User: My target is a PTS EIIA type-4 domain-containing protein from Lactobacillales, and my binder is a 73-residue minibinder.

Target sequence: MIGFIITGHGTYAPGMHGAMEMIAGTQEKVRVIPFLQGMTLEEFQDEMVSSINFLKQEVEEIVIFTDLLGGTPFKTAAEQALFQQNIEVVSGTNLSMLIEGTMLRLGVTSASAFVDQLLQTGKEGINKLEIINAADESLIDDFSEGI

Starting binder: SFRQLMFERQLQLFIQMVLRVLRAVKDPEKRKAIRRIFERLLRRLFREFGEDTSPIPAIADEVVEKVLAEDAQ

The two are predicted to dock like this:
Amino acid sequence: MIGFIITGHGTYAPGMHGAMEMIAGTQEKVRVIPFLQGMTLEEFQDEMVSSINFLKQEVEEIVIFTDLLGGTPFKTAAEQALFQQNIEVVSGTNLSMLIEGTMLRLGVTSASAFVDQLLQTGKEGINKLEIINAADESLIDDFSEGI
Amino acid sequence: SFRQLMFERQLQLFIQMVLRVLRAVKDPEKRKAIRRIFERLLRRLFREFGEDTSPIPAIADEVVEKVLAEDAQ
């Protein structure tokens, strides 16, 4: 099973974790690391290292979900991935990625293959509103009588 | 309707999500756990849109049967 670390600015990580569990249920082997206002880089790095070491007692592979590409959570996670084996780092994490991740990690053991699939899922979860139905009654065929 | 369109779109996204997961995960016991999460996702979706939840087990059956048929190829 792949272990999760969810991290990001402010309350991003606690919020994403709470939303994930509300929808998919309670999840094991998940660590949450908020990058809070006033934390030093050293304090944040220490929490990251501690969470990685804790999870590695139970799992072989870890995915670190971050918010902003190139932000402090991402950079800190990327540094750890350079120093340790079996760590993958993702940015731009949305709820769709976490939900599919809770199911996929039950059987997928390669963190690299896992992340590649979740990147596609994340993109599919990003959409804008398209208004192409009954709200466009002026565009409904003229033979419709069922107003 | 707009509401019905949004319901159908989200339902299709969850079905596609679970199909991808089931195709990647072959272990029957792990597939049972995946099915339980999928039914939880569907129950939440249906209730949020005011839909009757009684068809959910049949939908889950169809999704699993589709993957099992693919595995037999």
């Amino acid at each position: 099973m792949i272990g999760f670390i969810i991290t990001g600015h402010g309350t991003y990580a606690p919020g994403m974790h709470g939303a994930m569990e509300m929808i998919a249920g309670t999840q094991e082997k998940v660590r949450v690391i908020p990058f809070l206002q006033g934390m030093t880089l050293e304090e944040f790095q220490d929490e990251m290292v501690s969470s990685i070491n804790f999870l590695k007692q139970e799992v072989e592979e870890i995915v670190i979900f971050t918010d902003l590409l190139g932000g402090t959570p991402f950079k800190t996670a990327a540094e750890q991935a350079l120093f340790q084996q079996n760590i993958e780092v993702v940015s731009g994490t949305n709820l769709s990625m976490l939900i599919e991740g809770t199911m996929l990690r039950l059987g997928v053991t390669s963190a690299s293959a896992f992340v590649d699939q979740l990147l596609q899922t994340g993109k599919e979860g990003i959409n804008k509103l398209e208004i192409i139905n009954a709200a466009d009654e002026s565009l409904i065929d003229d033979f419709s009588e069922g107003i | 309707s707009f509401r019905q369109l949004m319901f159908e779109r989200q339902l299709q996204l969850f079905i596609q999500m679970v199909l991808r997961v089931l195709r990647a995960v072959k272990d029957p016991e792990k597939r049972k756990a995946i099915r339980r999460i999928f039914e939880r996702l569907l129950r939440r979706l249906f209730r949020e849109f005011g839909e009757d939840t009684s068809p959910i087990p049949a939908i889950a059956d169809e999704v699993v049967e589709k993957v099992l048929a693919e595995d037999a190829q």

Where does the binder sit?

Advisor: Its first two helices lie against a mostly helical site, formed chiefly by target residues Glu21 to Gln27 and Ser96 to Gly107. The target offers nonpolar side chains there, such as Ile23, Ile99 and Met103, along with the acidic Glu100 and Glu124. All structures and changes in binding described here are predicted, not measured.

User: If we mutate the binder's valine 21 to histidine, should we expect an improvement?

Advisor: No, expect a steep decline. Val21, on helix 1, rests against the target's Glu100, Met103 and Leu104. With histidine, the binder cannot be placed reliably, which suggests that a larger, polar ring fits poorly. The starting design remains the current lead.

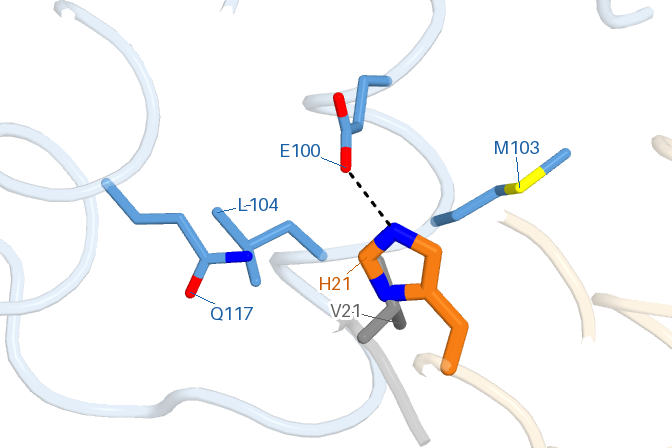
Valine 21 (gray) to histidine (orange), with target Glu100, Met103, Leu104 and Gln117 in blue. Dashes in these pictures mark polar contacts in a single prediction; the text follows the consensus of the predictions, so the two can differ.

User: Weaker or stronger: the binder with isoleucine 37 to glutamine?

Advisor: Much stronger, by prediction. On helix 2, Ile37 touches the target's Ala24 and Met103. Glutamine keeps Met103, reaches Leu106 and hydrogen bonds to the backbone of Ala24, which an isoleucine side chain cannot do. That bond plausibly helps, though other contacts shift too, with binder Phe14 meeting target Ile23. This becomes the current lead.

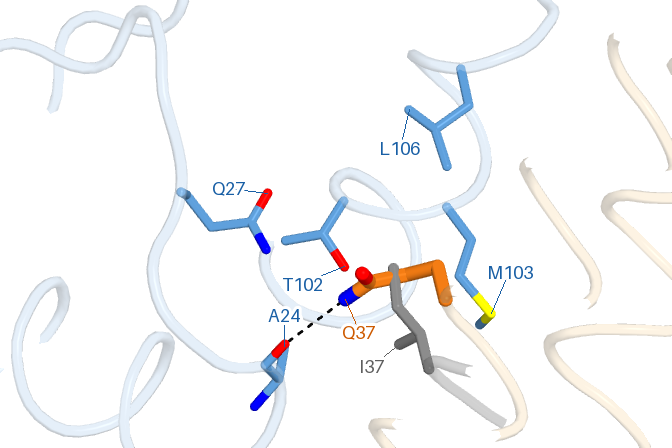
Isoleucine 37 to glutamine, with target Ala24, Gln27, Thr102, Met103 and Leu106.

User: What would you expect methionine 17 to isoleucine to do to binding, if anything?

Advisor: Probably weaken it. Met17 extends from helix 1 to the target's Ser96, Ile99 and Glu100. Isoleucine keeps Glu100 and picks up Met103 but loses the other two, perhaps because it is shorter and branches close to the backbone. Methionine stays.

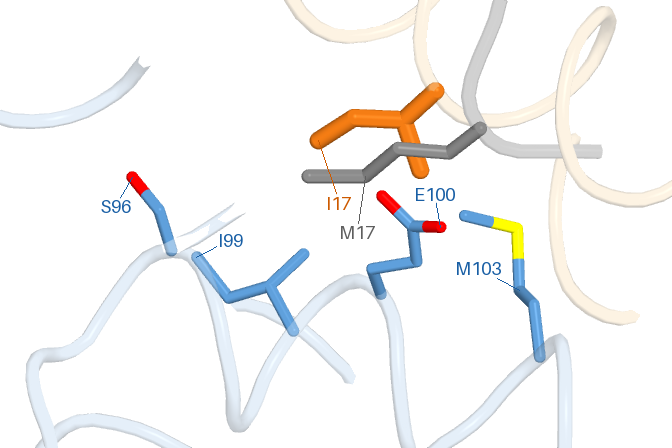
Methionine 17 to isoleucine, with target Ser96, Ile99, Glu100 and Met103.

User: Does leucine 41 to glutamine improve complementarity at the interface?

Advisor: No, predicted binding worsens. Leu41, on helix 2, covers a nonpolar target patch of Ile23, Ala24, Ile99 and Met103. Glutamine gains a hydrogen bond to target Thr102 but gives up both isoleucines. The bond apparently does not repay the lost hydrophobic packing, so leucine is kept.

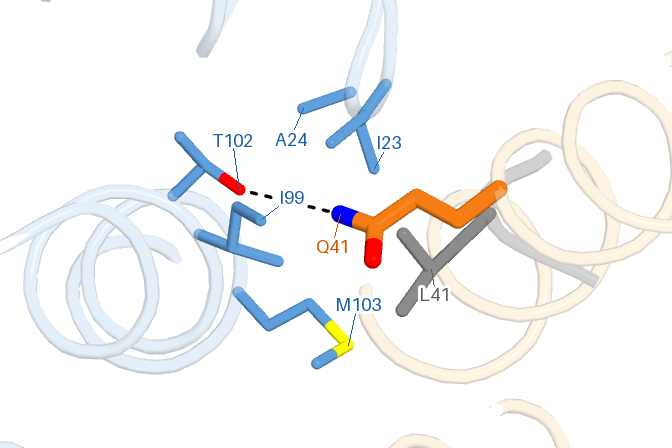
Leucine 41 to glutamine, with target Ile23, Ala24, Ile99, Thr102 and Met103.

User: If we introduce methionine 17 to glutamine, should the binder improve?

Advisor: No, expect no meaningful change. Glutamine loses the target's Ile99 but stays against Glu100 and hydrogen bonds to the backbone of Ser96. The polar gain may offset the nonpolar loss. The current lead keeps Met17.

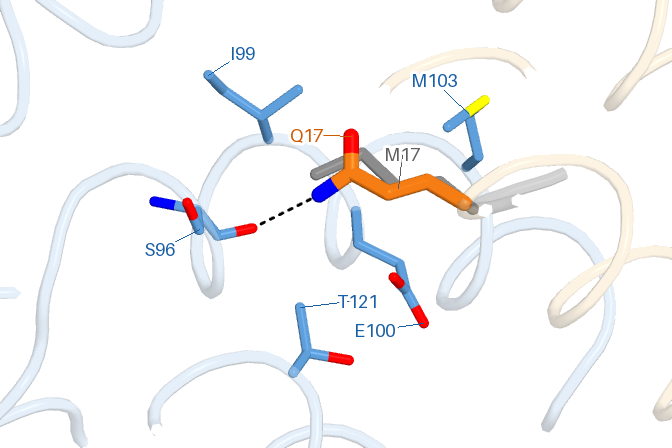
Methionine 17 to glutamine, with target Ser96, Ile99 and Glu100.

User: Is the binder weaker or stronger with valine 21 to methionine?

Advisor: Far weaker, as modelled. Valine's fit against target Glu100, Met103 and Leu104 gives way to a complex with no dependable arrangement. Methionine is nonpolar yet fails as histidine does, pointing to size or shape as the problem. Valine stays.

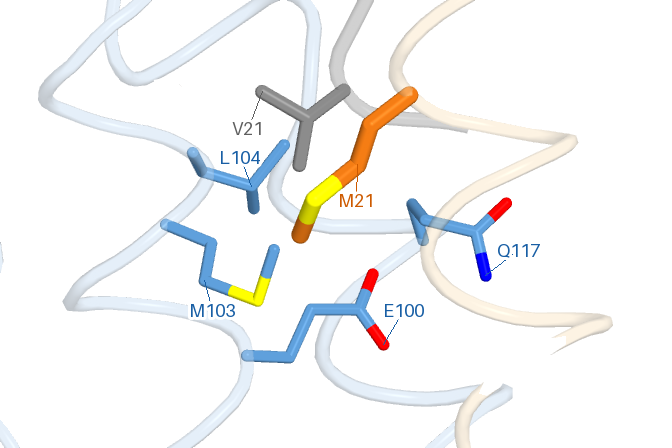
Valine 21 to methionine, with target Glu100, Met103, Leu104 and Gln117.

User: What should arginine 44 to tyrosine do to the strength of binding?

Advisor: Probably nothing. In the current lead, Arg44 on helix 2 lies against target Ile23 and Gly25, while tyrosine lies against Met22 and Ile23. Binder Gln37 gains a hydrogen bond to target Gln27, but binder Phe14 leaves target Ile23. These exchanges seem to balance, and the mutation is not adopted.

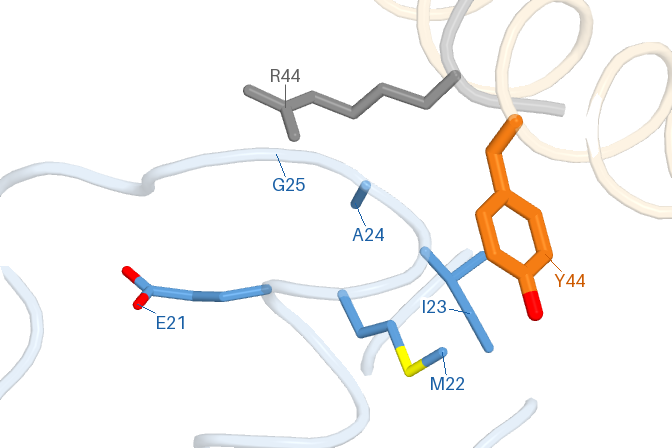
Arginine 44 to tyrosine, with target Glu21 through Gly25.

User: Does arginine 40 to valine make the binder a better match for the target?

Advisor: Yes, predicted binding improves. Arg40, on helix 2, only grazes the target's Ala24, Gly25 and Thr26, and valine is just as marginal beside the first two. The benefit may be indirect: binder Gln37 now hydrogen bonds to target Gln27 and touches Thr102, while binder Arg44 bonds to the backbone of target Glu21. Val40 joins Gln37 in the current lead.

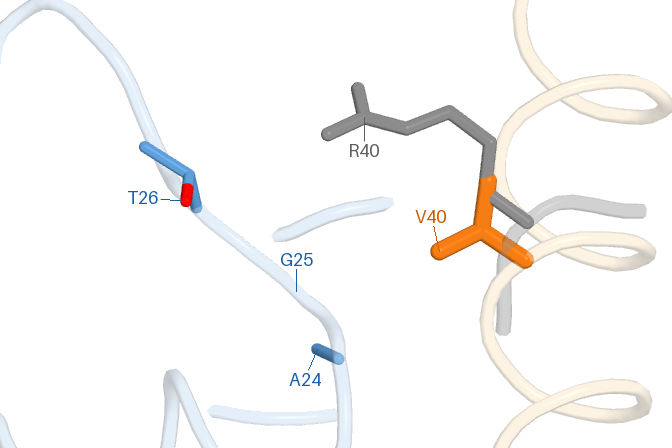
Arginine 40 to valine, with target Ala24, Gly25 and Thr26.

User: If the next step is isoleucine 34 to tyrosine, should we expect a gain?

Advisor: No, expect a large decline. Ile34, on helix 2, leans on target Met103, and with tyrosine no trustworthy placement of the binder emerges. The ring may be too bulky for the space, though there are no contacts to confirm it. Isoleucine is retained.

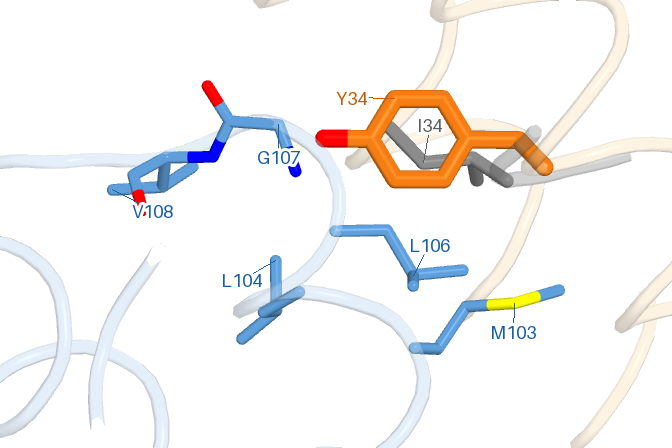
Isoleucine 34 to tyrosine, with target Met103, Leu106 and Gly107.

User: Weaker or stronger: the binder with valine 18 to tyrosine?

Advisor: Stronger, according to the prediction. Both side chains reach from helix 1 to target Met103, and the only other change is that binder Arg44 leaves target Ile23. Aromatic rings often pair well with methionine, so the same contact may be better made, although no new partner explains the gain. The current lead now carries Tyr18, Gln37 and Val40.

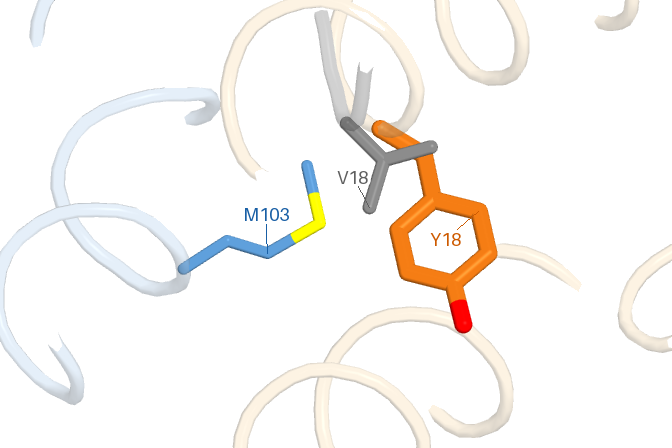
Valine 18 to tyrosine, with target Met103.

User: What effect on binding would you expect from valine 40 to isoleucine?

Advisor: Probably none. Like valine, isoleucine only skims the target's Ala24 and Gly25, so its extra carbon seems to find nothing to cover. Val40 stays.

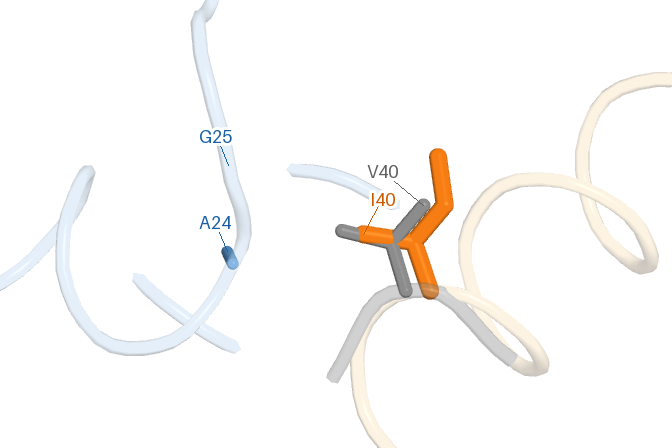
Valine 40 to isoleucine, with target Ala24 and Gly25.

User: Does valine 21 to phenylalanine improve the fit at the interface?

Advisor: No, computed binding worsens sharply. Phenylalanine still meets target Glu100, Met103 and Leu104, but its neighbours are disturbed. Binder Met17 shifts from target Ser96 and Ile99 to Met103, and binder Phe14 loses target Ile23. The ring probably wedges helix 1 out of position, and it is not kept.

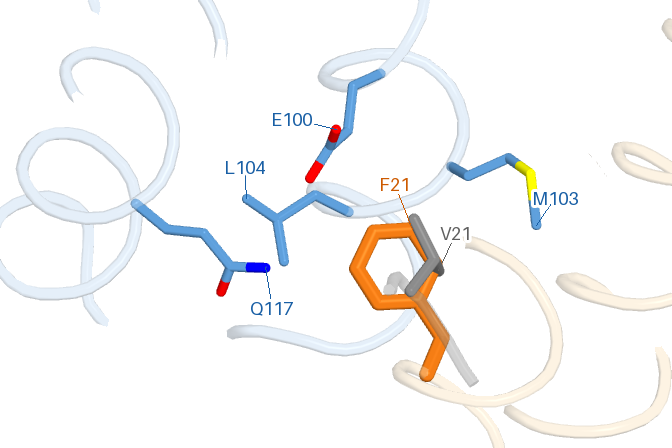
Valine 21 to phenylalanine, with target Glu100, Met103, Leu104 and Gln117.

User: If we change arginine 9 to isoleucine, should the binder improve?

Advisor: No, expect about the same binding. Neither residue makes lasting contact with the target from this part of helix 1, so removing the charge probably matters little to the interface. The current lead is unchanged.

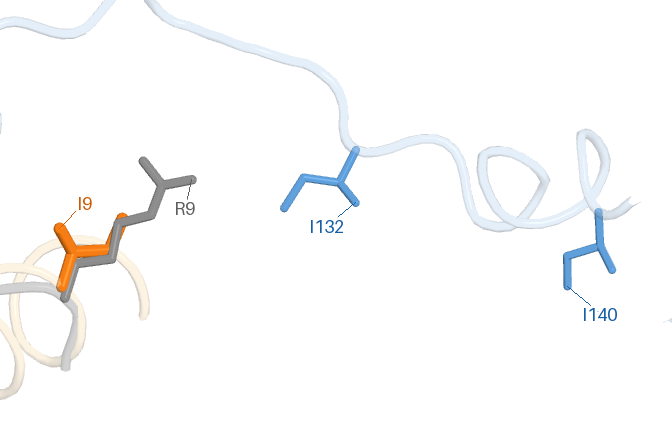
Arginine 9 to isoleucine, with target Ile132 and Ile140.

User: Weaker or stronger with isoleucine 34 to threonine?

Advisor: Neither, by prediction. In the current lead, Ile34 contacts target Met103 and Leu106, which the smaller threonine merely brushes. Elsewhere, binder Arg20 gains a backbone hydrogen bond with target Gln117, and binder Val21 loses target Glu100. Close packing at position 34 appears dispensable, but with no gain, Ile34 stays.

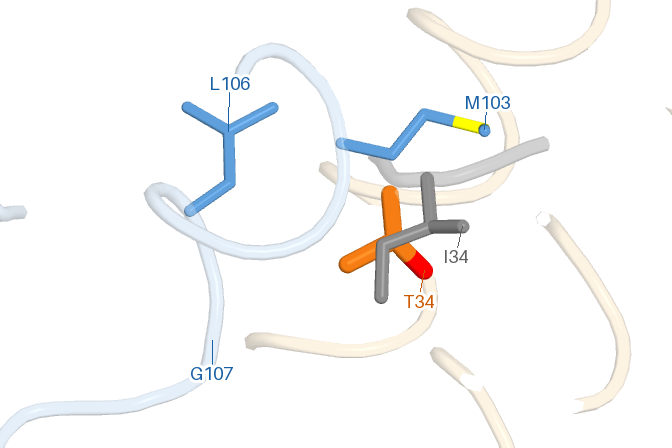
Isoleucine 34 to threonine, with target Met103, Leu106 and Gly107.

User: Tell me what you expect valine 21 to tyrosine to do to binding.

Advisor: Probably weaken it greatly. Tyrosine keeps valine's partners and adds a hydrogen bond to target Glu100. Yet, as with phenylalanine, binder Met17 loses target Ser96 and Ile99, and binder Phe14 loses target Ile23. A hydrogen bond seems unable to compensate for excess bulk here, so valine remains.

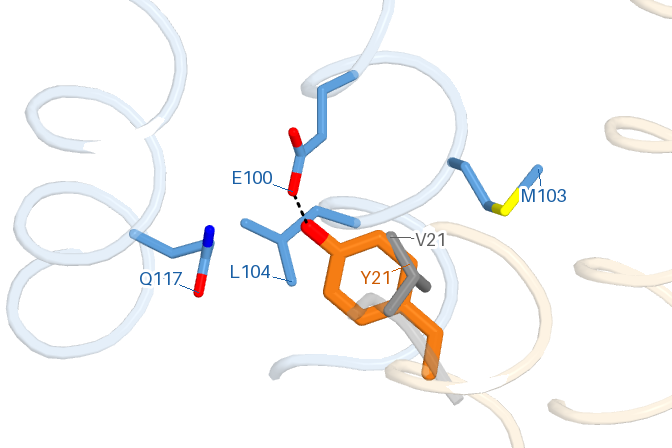
Valine 21 to tyrosine, with target Glu100, Met103, Leu104 and Gln117.

User: Does leucine 41 to methionine improve complementarity with the target?

Advisor: No, modelled binding is essentially unchanged. Methionine gives up the target's Ile23 but holds Ala24, Ile99 and Met103. Unlike glutamine, it is nonpolar and preserves the Ile99 contact, which may be why it is tolerated. The current lead keeps leucine.

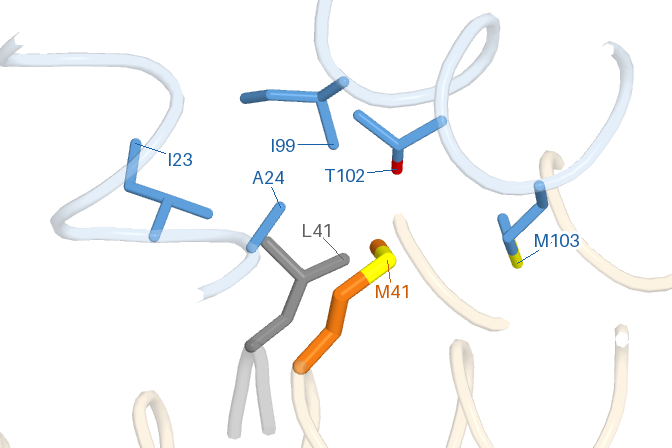
Leucine 41 to methionine, with target Ile23, Ala24, Ile99 and Met103.

User: If we introduce tyrosine 18 to methionine, should we expect an improvement?

Advisor: No, expect a decline. Tyrosine rests on target Met103, whereas methionine hardly engages it, and binder Arg44's added contacts with target Ile23 and Ala24 do not make up the difference. With valine also ranking lower, this step supports the idea that a broad ring suits the position. Tyr18 stays.

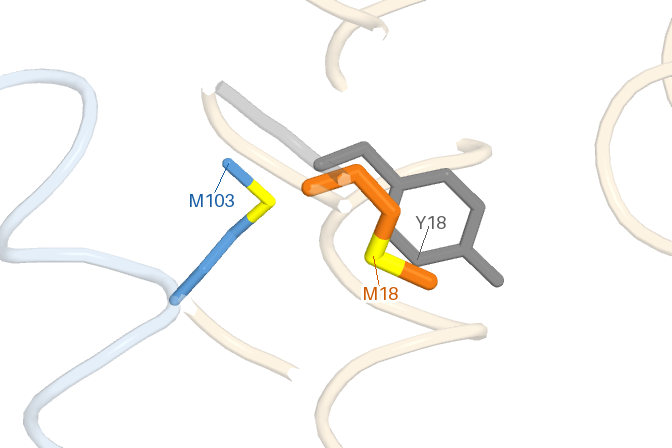
Tyrosine 18 to methionine, with target Met103.

User: Is binding weaker or stronger with glutamine 16 to glutamate?

Advisor: Neither is expected. This helix 1 position has no consistent target partner before or after the mutation, so the added negative charge seems to go unfelt. Gln16 is retained.

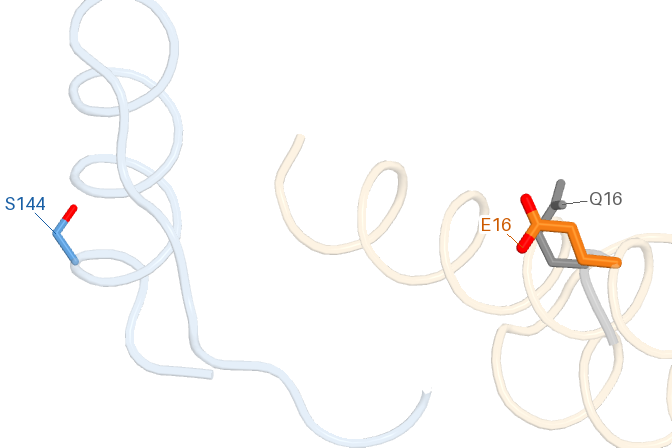
Glutamine 16 to glutamate, with target Ser144.

User: What would you expect methionine 17 to tyrosine to do to binding strength?

Advisor: Probably nothing. Tyrosine keeps the target's Ser96, Ile99 and Glu100, adds a hydrogen bond to Ser96 and reaches Thr121. The contacts do not explain why these additions bring no benefit. Met17 stays.

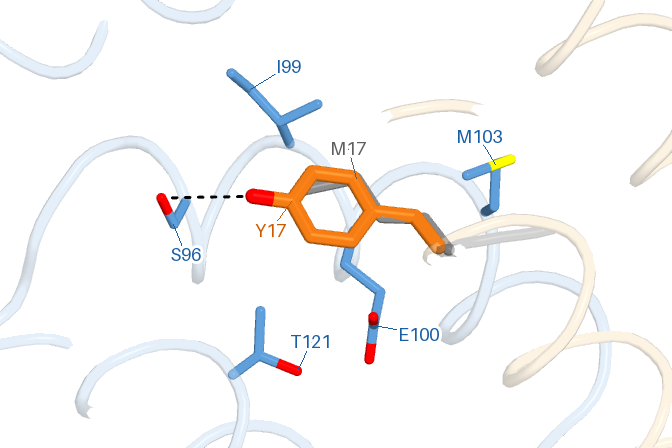
Methionine 17 to tyrosine, with target Ser96, Ile99, Glu100 and Thr121.

User: Which design ranks best overall?

Advisor: The one combining isoleucine 37 to glutamine, arginine 40 to valine and valine 18 to tyrosine. It is predicted to bind far better than the start, and its interface is modelled with confidence.

Its sequence: SFRQLMFERQLQLFIQMYLRVLRAVKDPEKRKAIRRQFEVLLRRLFREFGEDTSPIPAIADEVVEKVLAEDAQ

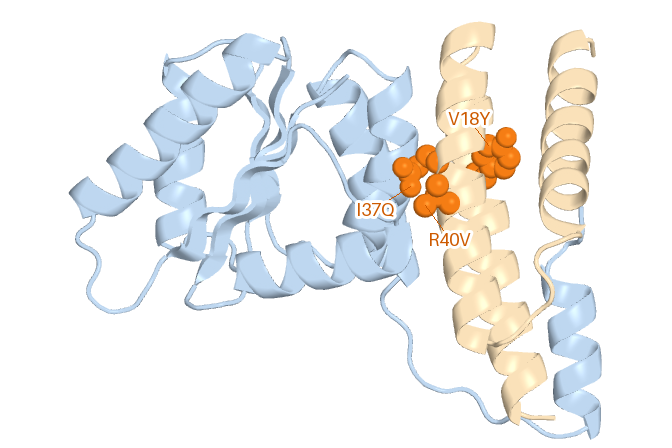
The final complex, with the target pale blue, the binder pale orange and the binder's changed side chains, Tyr18, Gln37 and Val40, as orange spheres.

User: What does this target want from a binder?

Advisor: The predictions favor a binder that surrounds the target's Met103, here with Tyr18, Val21, Ile34, Gln37, Phe38 and Leu41, and adds polar contacts around that core.

On helix 1, they favor a compact valine at 21 and an aromatic tyrosine at 18. Position 17 accepts methionine, glutamine or tyrosine, all of which reach target Ser96. Binder Arg20 forms salt bridges with target Glu100 and Glu124, though no step tests their worth.

On helix 2, they favor glutamine at 37, hydrogen bonding to the target's Ala24 backbone and Gln27, and a nonpolar leucine or methionine at 41. Valine does better than arginine at 40, and isoleucine serves about as well as valine.

They argue most strongly against larger side chains at binder position 21 and tyrosine at 34, and also against isoleucine at 17, methionine at 18 and glutamine at 41. The mutations tried at 9, 16 and 44 make little difference. Across this series, a new hydrogen bond tends to help predicted binding only where the packing around it survives, and even then it is no guarantee.